# Mutations in a minibinder against a CBS domain protein

The target was a CBS domain protein from Nocardiaceae.

Target sequence: MRAGDIMTSRIVAVGEHSTLAQAVRLLADTPDTSLPVVDASGHLVGLVTATDVLERIRNLLESSDIGEAVGGSVTDAMATPVLAMTADTDIEHVAAALGEPGTCAVPVVRGFTPIGMITRLELVRALAHRETGPAPPRRTP

Starting binder sequence: SLSEIFEFFREAAKGGILLSYQDFQLLFNKVAELIGQVGPDADFSNEFYKIQLEFFRKTKNLKIGSPEYLKVQNEFLEKMLDLAEKLKEKIAQ

In silico complex, binder last:
């Protein structure tokens, strides 16, 4: 079992020139709590979480109102550099990464381009299916 | 060029130059590109991730730019560049 077998391939990315408002909208519309940040060529430059965005907004509210704060840049909130995997990464190494405190998701890349994401929940589900065999009765929240 | 990029990192390792986050992301992305050109090979993918993870683990409690940090950075650069050479040789076959 490898990263490519368990990753969510339907990813939503945010551009490096995007505002915190745009990041909030995308995070609200996705089941994941993390967005890869990409440049104009679609190449990975960072990773931003809902927590990162909200902490940056809170800091900006010390000197501005909410309208101004959400106009702030996603690049001021994102983490960089980003730990990345390729699709052929074995599940044991995926587990080692997602077991680290503060690592809630890991992007999967092909060259410079993010092609998927792996969350702790997706890893746990993959490990459970490996032990129990065929499809589970229902997805958990 | 790719050779010029890796030569920059090899010189940085010898000179004890502190790398920026953008420098690290460039290196990561270039090695990931080579892995994609080799095709499915779990050994290269696993080695690539292990090198990154070990660097972050060893440096998380070190002051950036300290002698201890630069020693770990140099070890990381050497391992990543050695992986890049293995990948280049595999591609050339």
């Amino acid at each position: 079992m490898r990263a490519g077998d368990i990753m969510t391939s339907r990813i939503v990315a945010v551009g490096e020139h995007s505002t915190l408002a745009q990041a909030v909208r995308l995070l609200a519309d996705t089941p994941d709590t993390s967005l890869p940040v990409v440049d104009a060529s679609g190449h990975l430059v960072g990773l931003v979480t809902a927590t990162d965005v909200l902490e940056r907004i809170r800091n900006l509210l010390e000197s501005s109102d909410i309208g101004e704060a959400v106009g702030g840049s996603v690049t001021d909130a994102m983490a960089t550099p980003v730990l990345a995997m390729t699709a052929d990464t074995d599940i044991e190494h995926v587990a080692a990464a997602l077991g680290e405190p503060g690592t809630c998701a890991v992007p999967v890349v092909r060259g410079f381009t993010p092609i998927g994401m792996i969350t702790r929940l997706e890893l746990v589900r993959a490990l459970a299916h490996r032990e129990t065999g065929p499809a589970p009765p229902r997805r958990t929240p | 060029s790719l050779s010029e990029i890796f030569e920059f990192f090899r010189e940085a390792a010898k000179g004890g130059i502190l790398l920026s986050y953008q420098d690290f992301q460039l290196l990561f992305n270039k090695v990931a590109e080579l892995i994609g050109q080799v095709g499915p090979d779990a050994d290269f993918s696993n080695e690539f991730y292990k090198i990154q993870l070990e660097f972050f683990r060893k440096t998380k409690n070190l002051k950036i730019g300290s002698p201890e940090y630069l020693k770990v950075q140099n070890e990381f650069l050497e391992k990543m560049l050695d992986l890049a050479e293995k990948l280049k040789e595999k591609i050339a076959q």

All structures and binding outcomes described here were predicted by computation rather than measured.

## N46S

N46, in binder helix 3, packed against target D90 and H93 and hydrogen-bonded to both side chains and the D90 backbone. With serine in its place, the predicted interaction suffered. The variant could not be placed reliably on the target, and serine was probably too short to reproduce the amide's bonds. The starting sequence remained the working design.

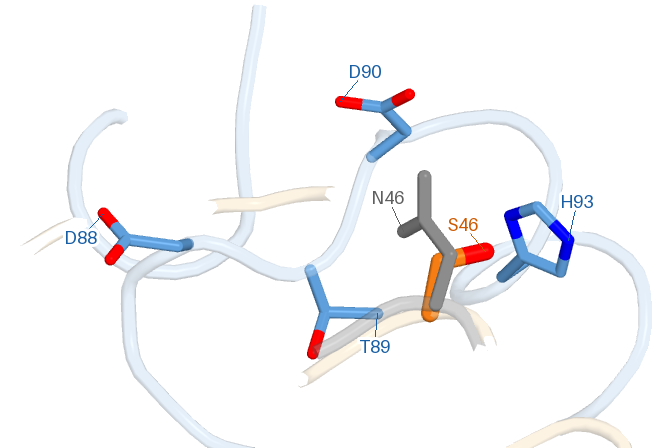
N46S overlaid on the earlier pose, with the old side chain gray, the new one orange, and target D88, T89, D90 and H93 blue. Dashes in these pictures mark polar contacts in a single prediction; some don't hold up in repeat predictions, and the text doesn't count them.

## N46R

Arginine next replaced the same asparagine, the partner of target D90 and H93. Introduced into the binder, N46R compromised the predicted affinity and was dropped. No dependable binding geometry emerged. Although arginine can pair with aspartate, this site seemed to require asparagine's particular size and hydrogen-bonding pattern.

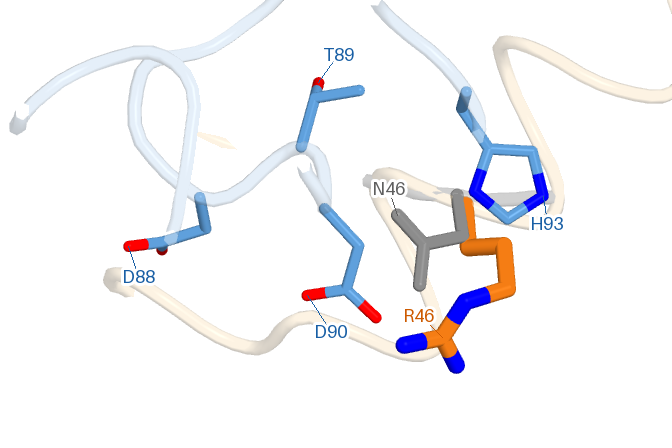
N46R overlaid on the earlier pose, near target D90 and H93.

## E33R

E33, in binder helix 2, only grazed target G111 and F112. On the computed evidence, E33R was a loss for binding, so glutamate stayed. The variant's placement was uncertain, and the sparse original contacts did not explain the loss.

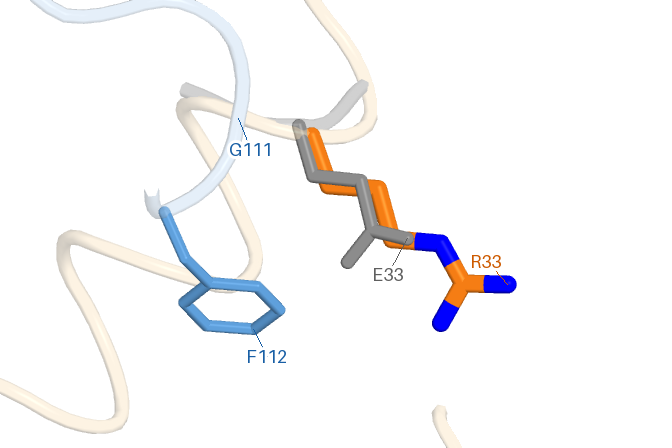
E33R overlaid on the earlier pose, beside target G111 and F112.

## Y21Q

Y21, in binder helix 2, rested against target T80. The modeled complex suggested that Y21Q tightened binding relative to the working design. Glutamine kept the T80 contact, and its smaller, flexible side chain may have suited this polar loop residue better than an aromatic ring. Y21Q was carried forward.

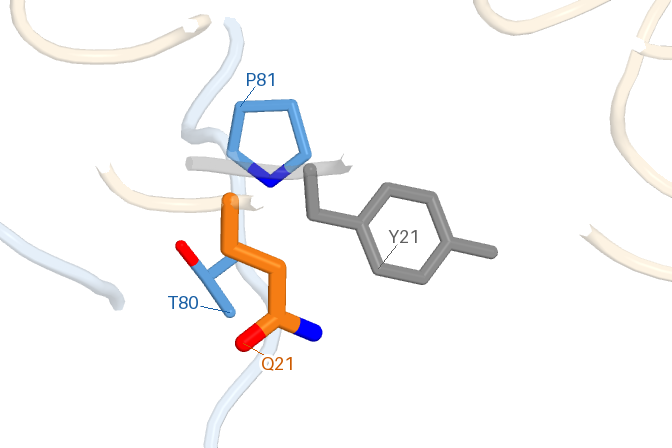
Y21Q beside target T80 and P81.

## Q25I

Q25, in binder helix 2, touched target V45 and hydrogen-bonded to the backbone of target V82. With Q25I in place, the target was predicted to be engaged less well than by the working design. Isoleucine retained the V45 contact, but its hydrocarbon side chain could not bond to V82. That loss apparently outweighed a new hydrogen bond from binder Q21 to target T80, and the mutation was discarded.

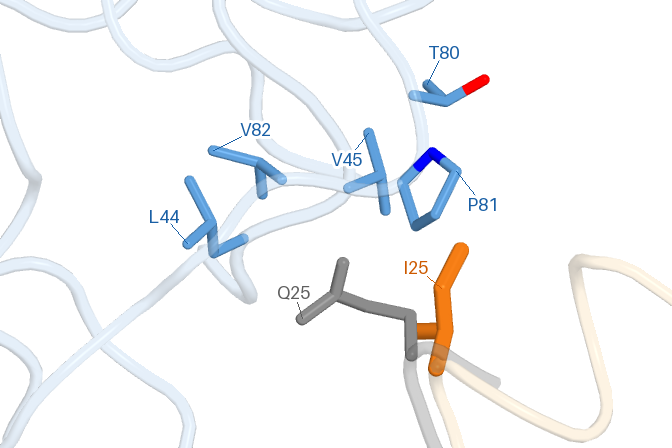
Q25I among target L44, V45, P81 and V82.

## A42P

A42, at the start of binder helix 3, made marginal contact with target R2, D88 and D90. The calculation for A42P suggested essentially unchanged binding. Proline packed against target R2 and was probably tolerated because the first turn of a helix does not need the backbone NH that proline lacks. The working design kept alanine.

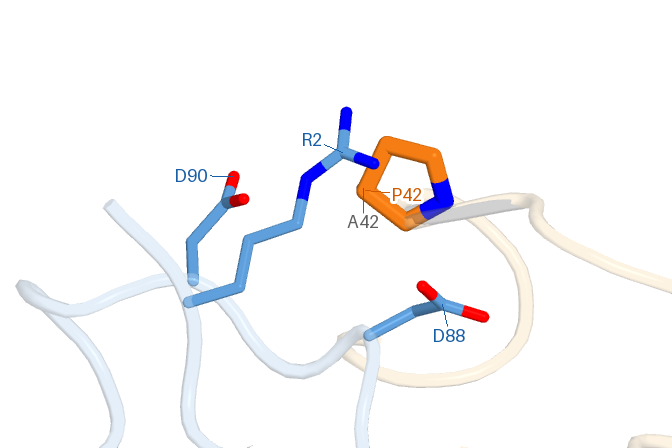
A42P near target R2, D88 and D90.

## Q37G

Q37, in binder helix 2, had no persistent contact with the target. The predicted interaction between the target and the Q37G variant was largely unaffected. Glycine found no partner either, consistent with a position outside the interface, and it was not adopted.

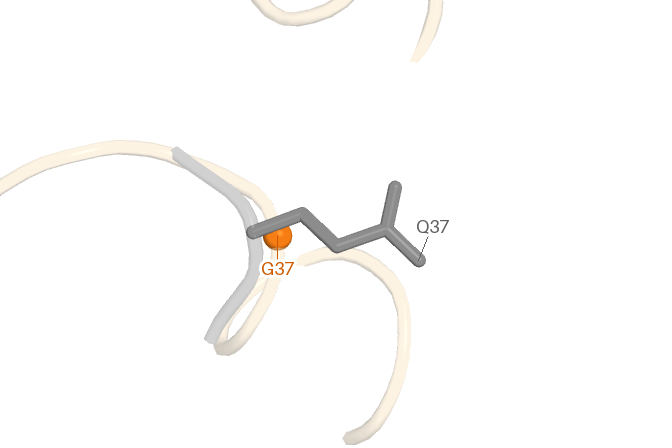
Q37G, with no target residue near enough to show.

## E33K

In the working design, which now carried Y21Q, binder E33 lay against target F112. Introducing E33K lowered the expected affinity. Lysine contacted target G111 instead, so either lost packing on the aromatic ring or the charge reversal could have been responsible. Glutamate was retained.

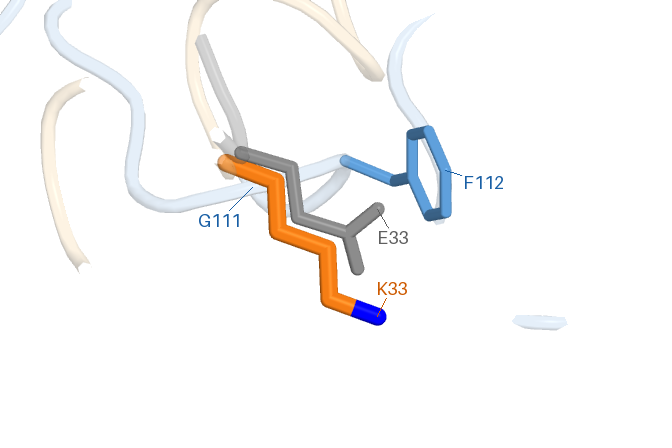
E33K beside target G111 and F112.

## E33R in the Y21Q background

Arginine was tried again at binder position 33, this time replacing a glutamate that packed against target F112. By prediction, E33R was a large loss for binding, and it was rejected. The complex had no well-defined arrangement. Together with E33K, this suggested that positive charge was unwelcome here, although the contacts did not show why.

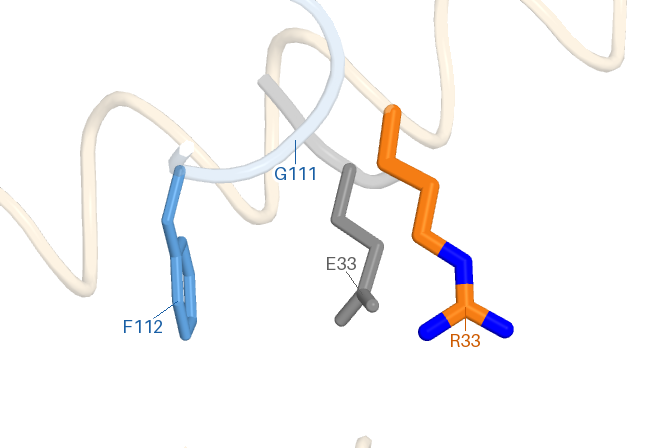
E33R with target G111 and F112.

## R57K

R57, in binder helix 3, lay against target E100 and formed a salt bridge with it. The model indicated that R57K did not appreciably change binding. Lysine preserved both interactions, although binder L53 lost its contact with target E100. Either positive side chain seemed adequate, and arginine stayed.

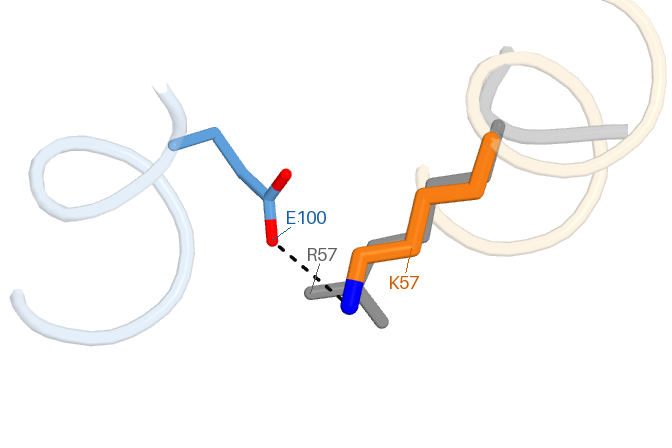
R57K beside target E100.

## S45V

S45, in binder helix 3, hydrogen-bonded to target T86 and sat against target D88 and T89. With S45V in place, predicted engagement was far poorer than for the working design, and no reliable pose was found. Valine removed the hydroxyl and added branched, nonpolar bulk, probably a poor match for this polar loop. Serine was kept.

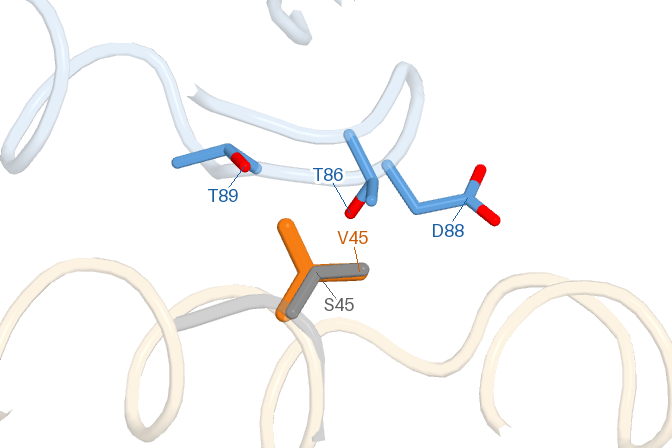
S45V overlaid on the earlier pose, near target T86, D88 and T89.

## Q25E

Glutamate replaced binder Q25, which touched target V45 and bonded to the target V82 backbone. Evaluation of Q25E predicted much poorer binding, and glutamine stayed. The variant's position on the target was unresolved. Glutamate has nearly the shape of glutamine but is charged and lacks its hydrogen-bond donor, so it plausibly could not maintain the backbone bond.

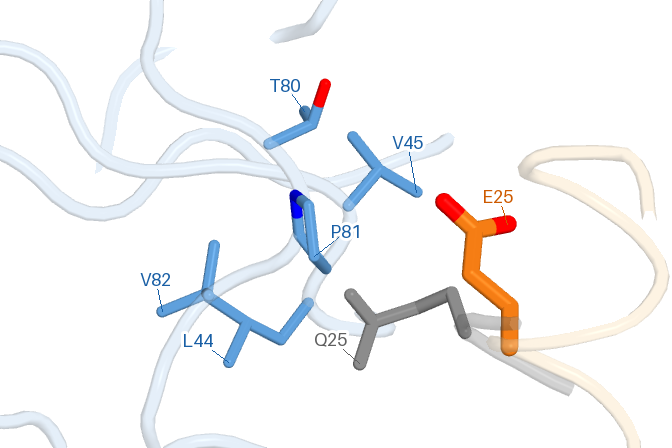
Q25E among target L44, V45, P81 and V82.

## Y49A

Y49, in binder helix 3, contacted target L83, M85, H93 and A97 and hydrogen-bonded to the A97 backbone. The predicted interaction benefited greatly from Y49A. Alanine touched only target M85, but binder L53 now reached target A97, and binder K60 gained a salt bridge with target E100. Despite its many contacts, the bulky tyrosine may have prevented the helix from settling against the target. Y49A joined Y21Q in the working design.

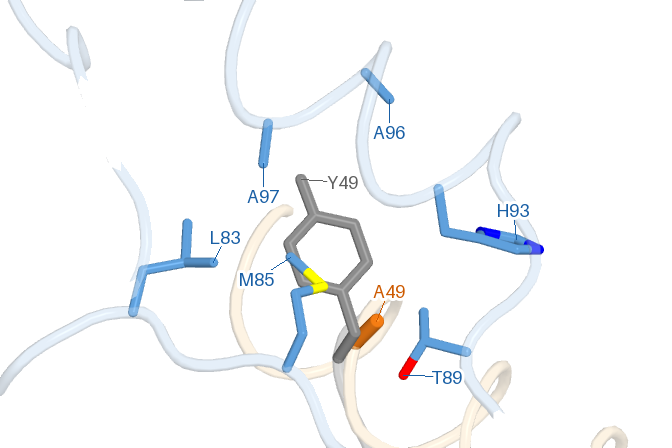
Y49A among target L83, M85, H93 and A97.

## F56R

F56, in binder helix 3, packed against target P81 and L83. Introduced at this site, arginine reduced the computed affinity. It kept the L83 contact and hydrogen-bonded to target T103, but the P81 contact disappeared, as did the salt bridge from binder K60 to target E100. The nonpolar patch likely favored the aromatic ring, which was retained.

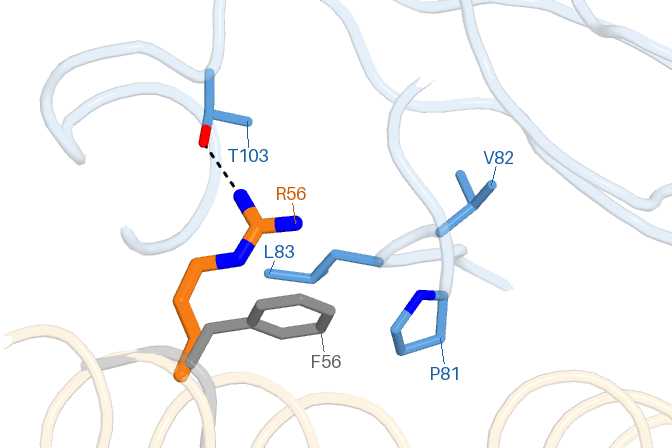
F56R near target P81, V82, L83 and T103.

## L53K

L53, in binder helix 3, nestled among target L83, A96, A97 and E100. In the prediction, L53K was a severe loss for binding. Lysine kept only the alanine contacts, and binder R57 and K60 both lost their salt bridges to target E100. New packing of binder Q52 on target L83, and a hydrogen bond from binder K60 to the target P101 backbone, did not compensate. A charge in this mostly nonpolar site probably disturbed the surrounding fit, and leucine stayed.

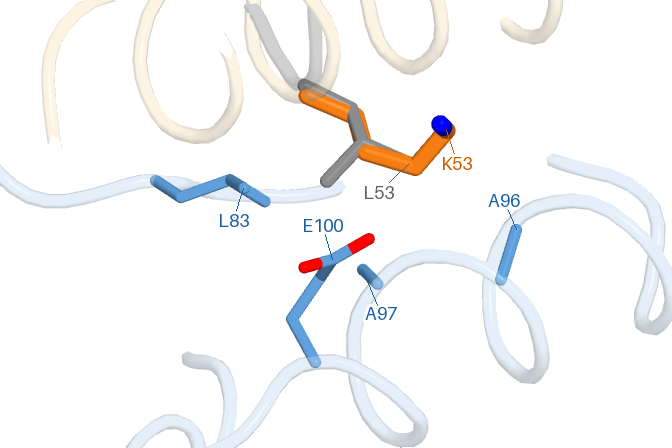
L53K among target L83, A96, A97 and E100.

## K30A

K30, in binder helix 2, leaned on target F112. The modeled complex suggested that K30A strengthened binding over the working design. Alanine scarcely reached F112, but L2, in binder helix 1, now packed against the ring. Removing the long, charged side chain may have made room for this hydrophobic partner. K30A was added to the working design.

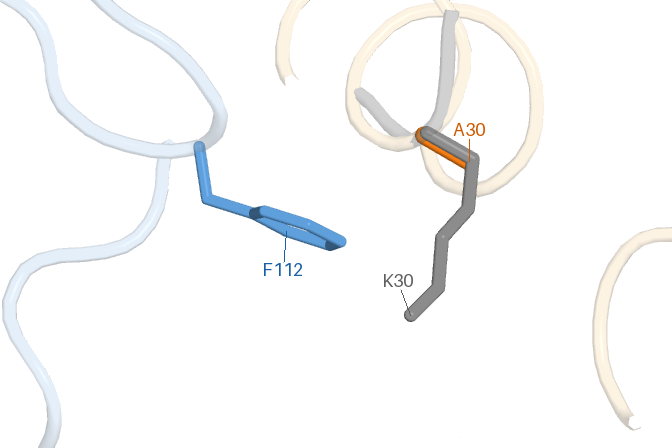
K30A beside target F112.

## Q25Y

Binder Q25 now contacted target L44, V45 and P81 while bonding to the target V82 backbone. With Q25Y in place, the target was expected to be engaged less well. Tyrosine touched target L44, V45, G46, V82 and P107 and hydrogen-bonded to the target L83 backbone. Binder I5 also reached target F112, and binder Q21 gained contact with target M78 and a bond to the target A79 backbone.

However, the V82 bond was gone, and binder Q21, F24 and F28 all lost contact with target P81. The larger ring probably displaced helix 2 from that loop, at a cost the added contacts did not repay. The mutation was not kept.

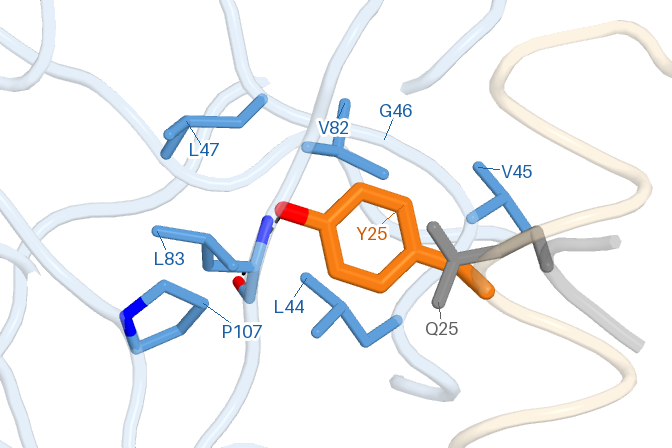
Q25Y among target L44, V45, G46, V82, L83 and P107.

## Y21Q+Y49A+K30A

The best design of the series carried Y21Q+Y49A+K30A. It was predicted to bind far better than the starting binder, and its interface was modeled with confidence.

Final binder sequence: SLSEIFEFFREAAKGGILLSQQDFQLLFNAVAELIGQVGPDADFSNEFAKIQLEFFRKTKNLKIGSPEYLKVQNEFLEKMLDLAEKLKEKIAQ

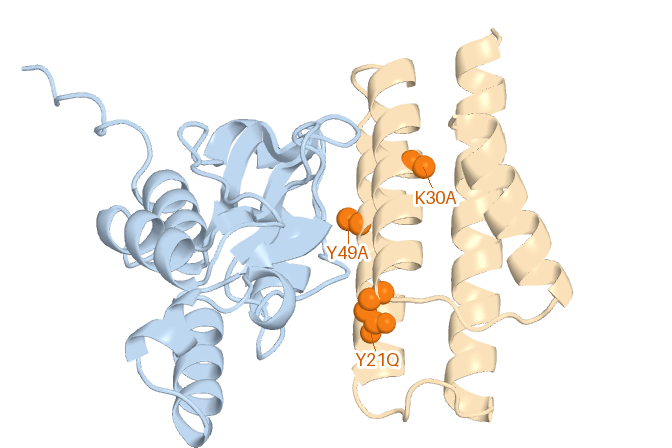
The whole final complex, with the target pale blue, the binder pale orange and the side chains of Y21Q+Y49A+K30A as orange spheres.

## What the target wanted from a binder

The predictions favored an interface carried by binder helices 2 and 3. Its nonpolar center placed binder F24, F28 and F56 on the target loop from P81 to L83, and binder L53 against target L83, A96 and A97. Of these binder positions, only 53 and 56 were varied, and both fared worse with a positive charge.

The favored polar contacts were specific: glutamine at binder position 25 for the target V82 backbone, serine at 45 for target T86, and asparagine at 46 for target D90 and H93. Binder R57 and K60 paired with target E100, and lysine served about equally well at 57. Smaller side chains were preferred at binder positions 21 (glutamine), 30 and especially 49 (both alanine), where the alanines apparently let other residues reach the target.

The predictions argued against replacing the polar anchors at binder positions 25, 45 and 46, putting positive charge at 33, 53 or 56, or adding bulk that gained contacts for one residue at the expense of its neighbors.